The target was a DUF892 family protein from Nitrososphaerota, with the sequence: MTLEEGLELIDNYKKGIEKFLETLPEQSVQLGTEMVKTLTMNAKNEIKNLESIEKALKRPPKYESGLSE

The starting binder was a nanobody (VHH), with the sequence: EVQLLESGGGEVQPGGSLRLSCAASGFIIGVPVMSWYRQAPGKQREWVSYIQRDGTINYAESVKGRFTISRDNAKNTLYLQMSSLRAEDTAVYYCAKISYFNYDPNGNYQPAVWGQGTLVTVKP

The two are predicted to dock like this:
Amino acid sequence: MTLEEGLELIDNYKKGIEKFLETLPEQSVQLGTEMVKTLTMNAKNEIKNLESIEKALKRPPKYESGLSE
Amino acid sequence: EVQLLESGGGEVQPGGSLRLSCAASGFIIGVPVMSWYRQAPGKQREWVSYIQRDGTINYAESVKGRFTISRDNAKNTLYLQMSSLRAEDTAVYYCAKISYFNYDPNGNYQPAVWGQGTLVTVKP
């Protein structure tokens, strides 16, 4: 799996979670406000984690060209 | 096909105990958020407890300290151990599979798959 393929998978997964977040407020009748609140927090945290992984994957190698020691 | 089948309901005296079971098929029970809900006559369905994939557990305040959610991944079964039961705990109890990505073929989000429920009656 290439870096570009990995970033595309992360982006697609993130977009899926964003779509889920858009529908969550409508679900409080079925799920109740406590579950909707919990799922909202979990989804937002998952997006944040995915964004951190994206940033890490986009960083150029820093220590591969030689030692500064 | 995802299916959930609750069992273990019945009549019990105040202060008594029951263990509810939810047998799952069509998915691995340790993967999604699994939850118990209950619905008393004439009331809206209310959340009771959940267990997340990583084992994080939470309870509604009204049952905290009296109810224990657990799962057995080998038997693909969710449990609710209820103790110190009160008349206010009388309800139909439902097991639910809750998923972020549960969409039907038309693209409509389905937040939960529900079982048929099991009746718990705590005598006055």

The site lay on the target's helices, where Y13, F20, L31, M35 and L39 formed a largely hydrophobic surface alongside polar residues such as Q27 and N42. The nanobody met it with I98, Y100, F101, Y109 and P111 of CDR3, Y50 and Q52 of CDR2, and the framework residues Y37, W47 and W114. Numbering is sequential along each chain and follows no antibody scheme. All structures were predicted, and changes in binding were judged by a computed score rather than by experiment. Each trial altered the best design so far, termed the incumbent, and was compared with it.

The first trial made the replacement I29F in CDR1, where the isoleucine had no stable contact with the target. The variant was superior by the score and became the incumbent. F29 made no stable contact either, so the contacts did not explain the gain.

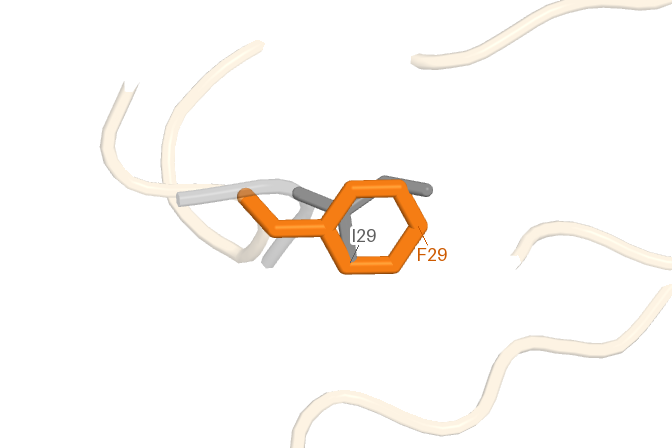
I29F, with the old binder laid onto the new pose and no target residue near enough to draw; close-ups show old side chains in gray, new ones in orange and target residues in blue. Throughout, dashed lines are the polar contacts of just the one model drawn; the discussion ignores those that don't recur across predictions.

Trial 2 introduced Q110T at a CDR3 position that did not consistently reach the target. This replacement was computed to be favorable and was carried forward with F29. T110 also stayed clear of the target. Its branched side chain may have steadied the loop between binder residues Y109 and P111, although the contacts offered no evidence of this.

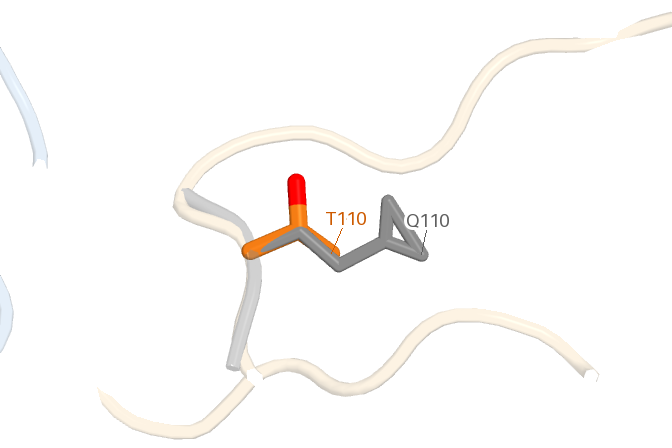
Q110T in CDR3, with no target residue close enough to be shown.

Trial 3 combined Y109F and P111N in CDR3. Y109 had rested against target K19, F20 and T23 and hydrogen-bonded to the F20 backbone, while P111 had covered F20, T23, L24 and Q27. The pair was expected to reduce affinity greatly and was discarded. F109 lost the hydrogen bond and the K19 contact, and N111 retained only F20 and Q27. Either the missing hydroxyl or the exchange of a rigid ring for a polar amide could have been responsible.

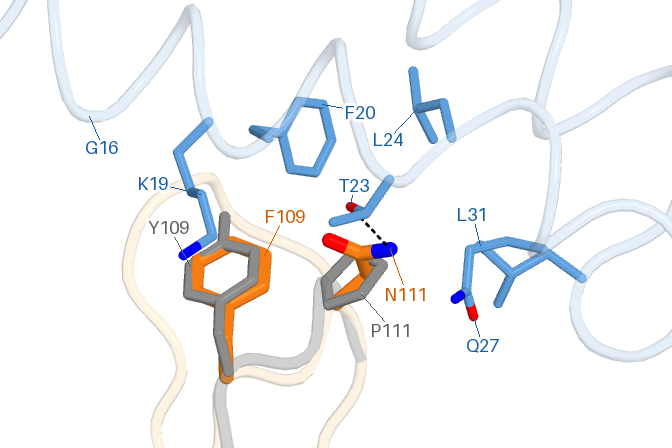
Y109F and P111N beside target residues including K19, F20, T23, L24 and Q27.

In trial 4, S99I replaced a CDR3 serine that only grazed target F20. The result was far inferior by the score, and the incumbent stood. The variant could not be placed reliably on the target, leaving no new contacts to interpret. A bulky, branched residue might have distorted the loop between binder I98 and Y100.

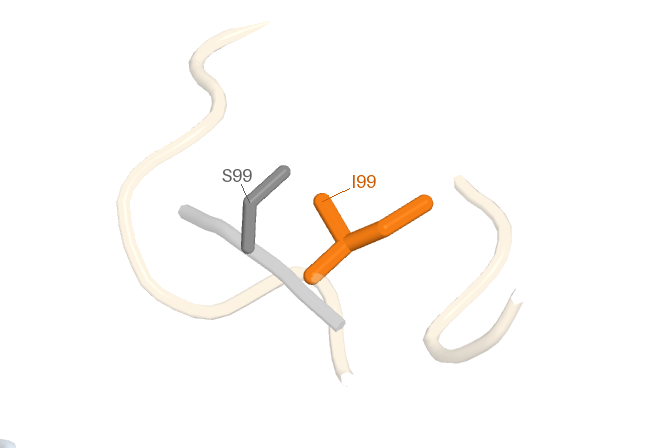
S99I in CDR3, with no target residue within drawing distance.

Trial 5 paired S99R with Y100R. Whereas the serine was peripheral, Y100 had lain among target Y13, I17, F20 and A43 and formed a hydrogen bond to E46. The double replacement was computed to be unfavorable and was not kept. The binder shifted, with R99 just brushing target F20 and L39, and R100 brushing F20 and E46. A positive charge near E46 apparently could not make up for the aromatic packing, though the effects of the two arginines were not separated.

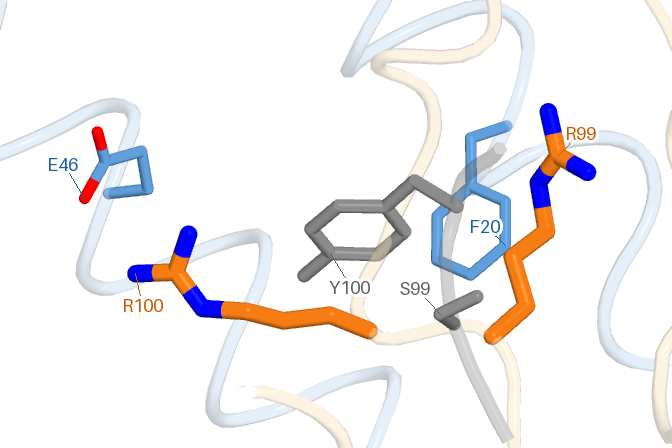
S99R and Y100R near target F20 and E46, with the old binder laid onto the new pose.

Trial 6 tested P111Y, replacing the proline that sat against target F20, T23, L24 and Q27. Predicted affinity was essentially unchanged, and proline was retained. Y111 preserved these contacts and added hydrogen bonds to T23 and to the backbone of F20 and L24. Contacts elsewhere were both gained and lost, with binder W47 leaving target M35 and binder I98 leaving F20, so the changes may have cancelled out.

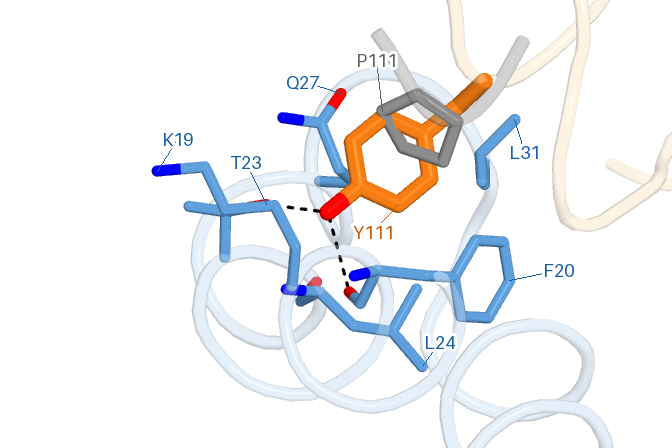
P111Y among target K19, F20, T23, L24, Q27 and L31.

The replacement in trial 7 was F101L, at a CDR3 ring that lay over target Y13 and G16. It was computed to be strongly unfavorable and was set aside. L101 still met Y13 but no longer reached G16. Glycine leaves a shallow, exposed patch on a helix, which a flat ring probably covered better than a shorter, branched chain could.

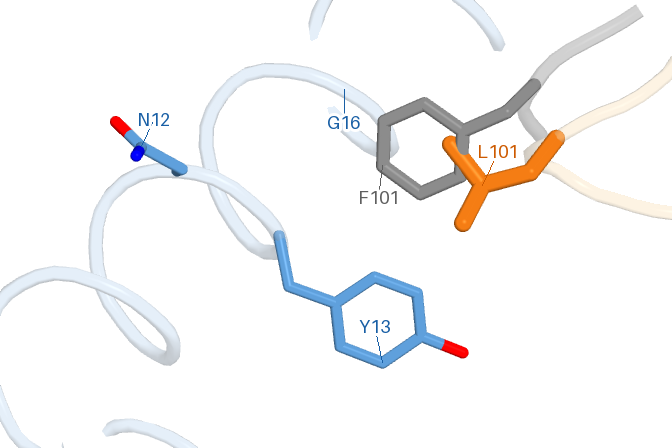
F101L facing target N12, Y13 and G16.

Trial 8 joined Y109N to A112G in CDR3. The tyrosine had engaged target K19, F20 and T23, and the alanine had lightly touched L31. By the score, the variant was far inferior to the incumbent, which remained in place. Neither new residue held a stable contact, and binder F101 lost its contact with target G16. Removal of the large ring was a plausible cause, but added flexibility from glycine could also have contributed.

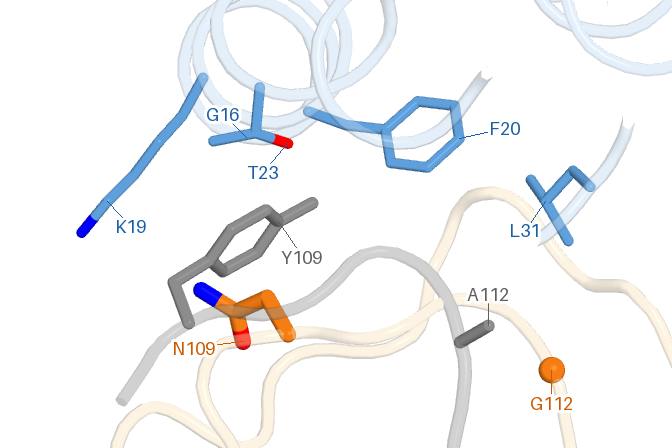
Y109N and A112G with target G16, K19, F20, T23 and L31.

Trial 9 made V31T in CDR1 and Y50L in CDR2. Binder V31 had no persistent target contact, while Y50 had leaned on target M35 and T38. Together the replacements were expected to enhance affinity greatly, and both entered the incumbent. L50 touched only M35, and T31 remained out of contact. Elsewhere, binder F29 now settled against target Y13, and binder R53 formed a salt bridge with target E46. A smaller residue at position 50 or a more polar one at 31 may have let the loops seat better, but neither could be credited alone.

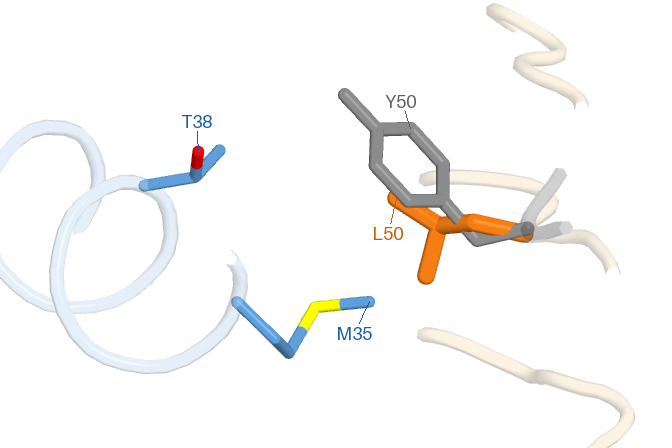
Y50L next to target M35 and T38.

In trial 10, L50I exchanged the new leucine, which contacted target M35, for its isomer. The replacement was computed to be about neutral, so leucine stayed. I50 met the same methionine, suggesting that this flexible, nonpolar partner accommodated either branching pattern.

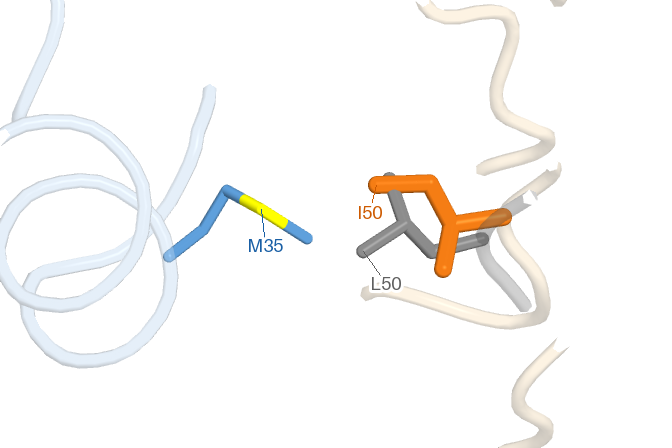
L50I alongside target M35.

Trial 11 introduced I98M in CDR3, where isoleucine had nestled against target F20 and L39. A large reduction in affinity was expected, and the variant was dropped. No dependable binding arrangement was predicted for it. Since methionine is also hydrophobic, the position seemed to depend on the compact, branched shape of isoleucine.

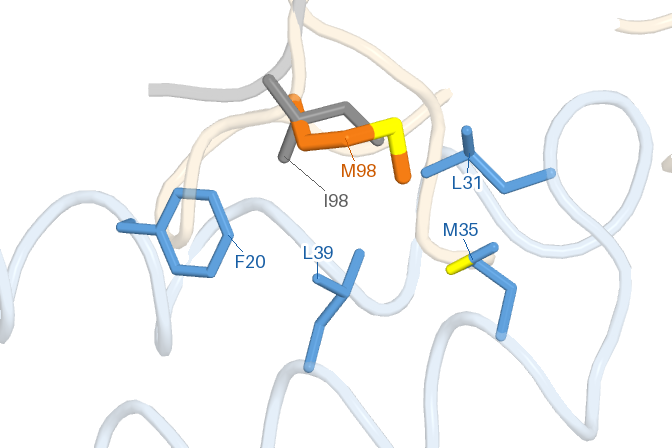
I98M laid onto the earlier design's pose, with target F20, L31, M35 and L39.

Trial 12 combined Q52L in CDR2 with Y109Q in CDR3. In the incumbent, Q52 only skimmed target N42, whereas Y109 still lay along K19, F20 and T23 with its hydrogen bond to the backbone. The combination was computed to be highly unfavorable and was not adopted. L52 made marginal contact with target T38 and N42, as did Q109 with K19 and F20, and binder Y100 lost its hydrogen bond to target E46. The outcome was consistent with a need for tyrosine at position 109, although a cost from Q52L could not be excluded.

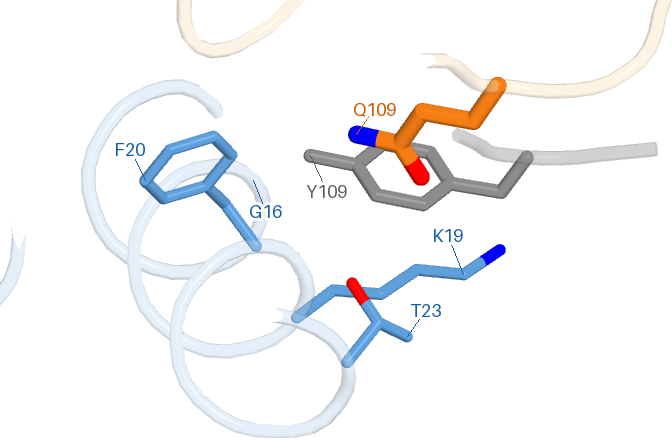
Y109Q opposite target G16, K19, F20 and T23.

With F101I, trial 13 returned to the ring covering target Y13 and G16. The variant was far inferior by the score, and phenylalanine was kept. I101 made only glancing contact with Y13, and the neighboring binder residue Y100 disengaged from target E46. Taken with F101L, this suggested that an aliphatic chain lacked the reach and flat face suited to this patch.

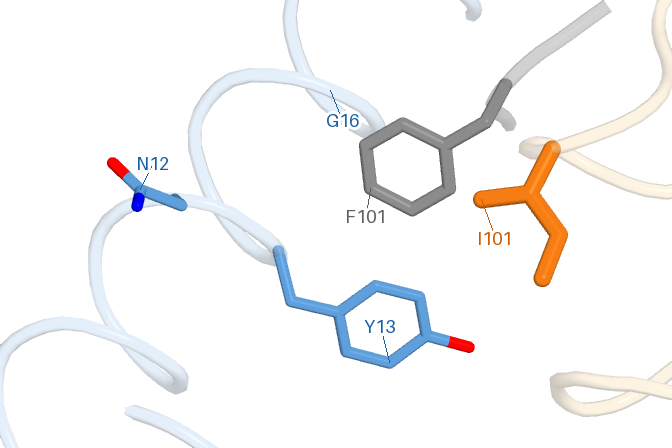
F101I with target N12, Y13 and G16.

Trial 14 applied Y100K to the tyrosine that contacted target Y13, I17, F20 and A43 and both touched and hydrogen-bonded to E46. It was expected to reduce affinity sharply and was rejected. The prediction left the binder's placement uncertain, so no contacts could be assigned to K100. As in the arginine variant, a flexible cation appeared to be a poor substitute for a ring that could fill hydrophobic space while offering a hydroxyl to the glutamate.

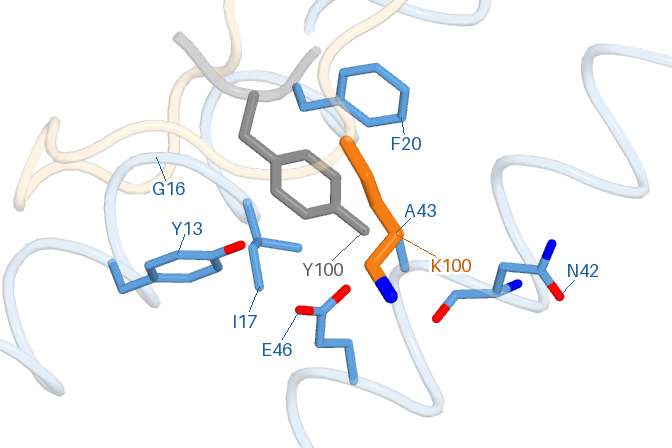
Y100K laid onto the earlier design's pose, amid target residues including Y13, I17, F20, A43 and E46.

Trial 15 brought together Y109F and P111Y, at positions that jointly spanned target K19, F20, T23, L24 and Q27. This pair was far inferior by the score and left the incumbent unchanged. Y111 formed the same hydrogen bonds as in trial 6 and also reached target L31, but F109 touched only F20 and made no hydrogen bond. Because P111Y alone had been about neutral, loss of the Y109 hydroxyl was the likelier cause, with the caveat that the earlier test used a different incumbent.

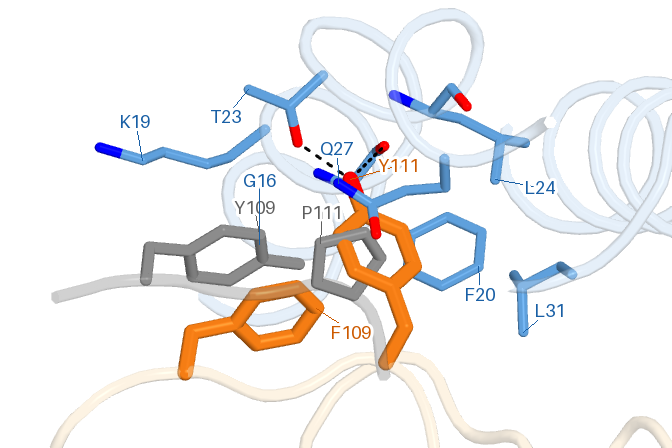
Y109F and P111Y against target residues including K19, F20, T23, L24, Q27 and L31.

Trial 16 made F29L and T31V in CDR1. F29 had rested on target Y13, while T31 had no lasting target contact. The replacements were computed to be strongly unfavorable, and neither was kept. L29 and the restored V31 made no stable contacts, and the salt bridge between binder R53 and target E46 disappeared. The contacts gained in trial 9 were thus lost despite the presence of L50, which implied a supporting role for CDR1 without distinguishing between its two positions.

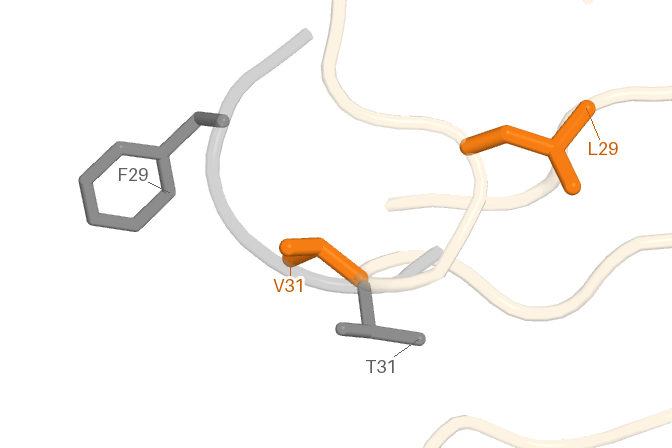
F29L and T31V, with the old binder laid onto the new pose and no target residue near enough to draw.

The best design overall was that of trial 9, which carried I29F, V31T, Y50L and Q110T. It was far superior to the start by the score, and its interface was predicted with confidence. Its sequence was: EVQLLESGGGEVQPGGSLRLSCAASGFIFGTPVMSWYRQAPGKQREWVSLIQRDGTINYAESVKGRFTISRDNAKNTLYLQMSSLRAEDTAVYYCAKISYFNYDPNGNYTPAVWGQGTLVTVKP

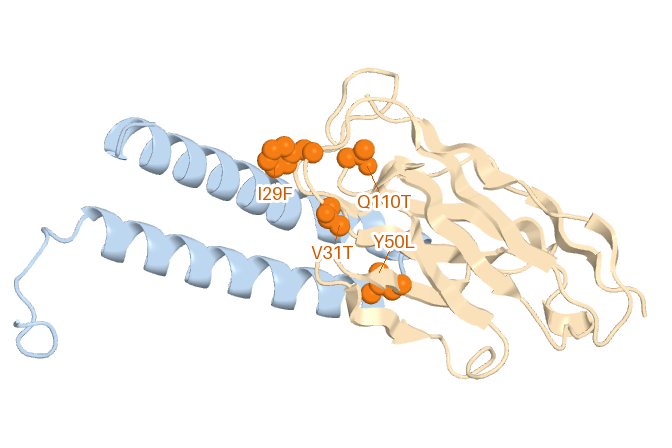
The final complex, with the target in pale blue, the binder in pale orange and side chains that differ from the start as orange spheres.

Against this target, the predictions favored a binder whose CDR3 presented closely fitted hydrophobic and aromatic side chains to the helices. These were isoleucine at 98 against target F20 and L39, tyrosine at 100 among Y13, I17, F20 and A43 with a hydrogen bond to E46, phenylalanine at 101 over Y13 and G16, and tyrosine at 109 along K19, F20 and T23 with a hydrogen bond to the backbone. Binder position 111 accepted proline or tyrosine when Y109 was present, and threonine was preferred to glutamine at 110 despite making no stable contact.

Around this core, the framework residues Y37 and W114 covered target L31, while binder W47 and either leucine or isoleucine at 50 met target M35. The predictions also favored F29 and T31 together with L50, a combination in which F29 reached target Y13 and binder R53 paired with E46. They disfavored aliphatic residues at 101, methionine at 98, isoleucine at 99, and every variant that placed a positive charge at 100 or removed Y109. Preserving hydrophobicity alone was therefore not enough to preserve predicted affinity, which appeared to depend on side-chain shape and well-placed tyrosine hydroxyls.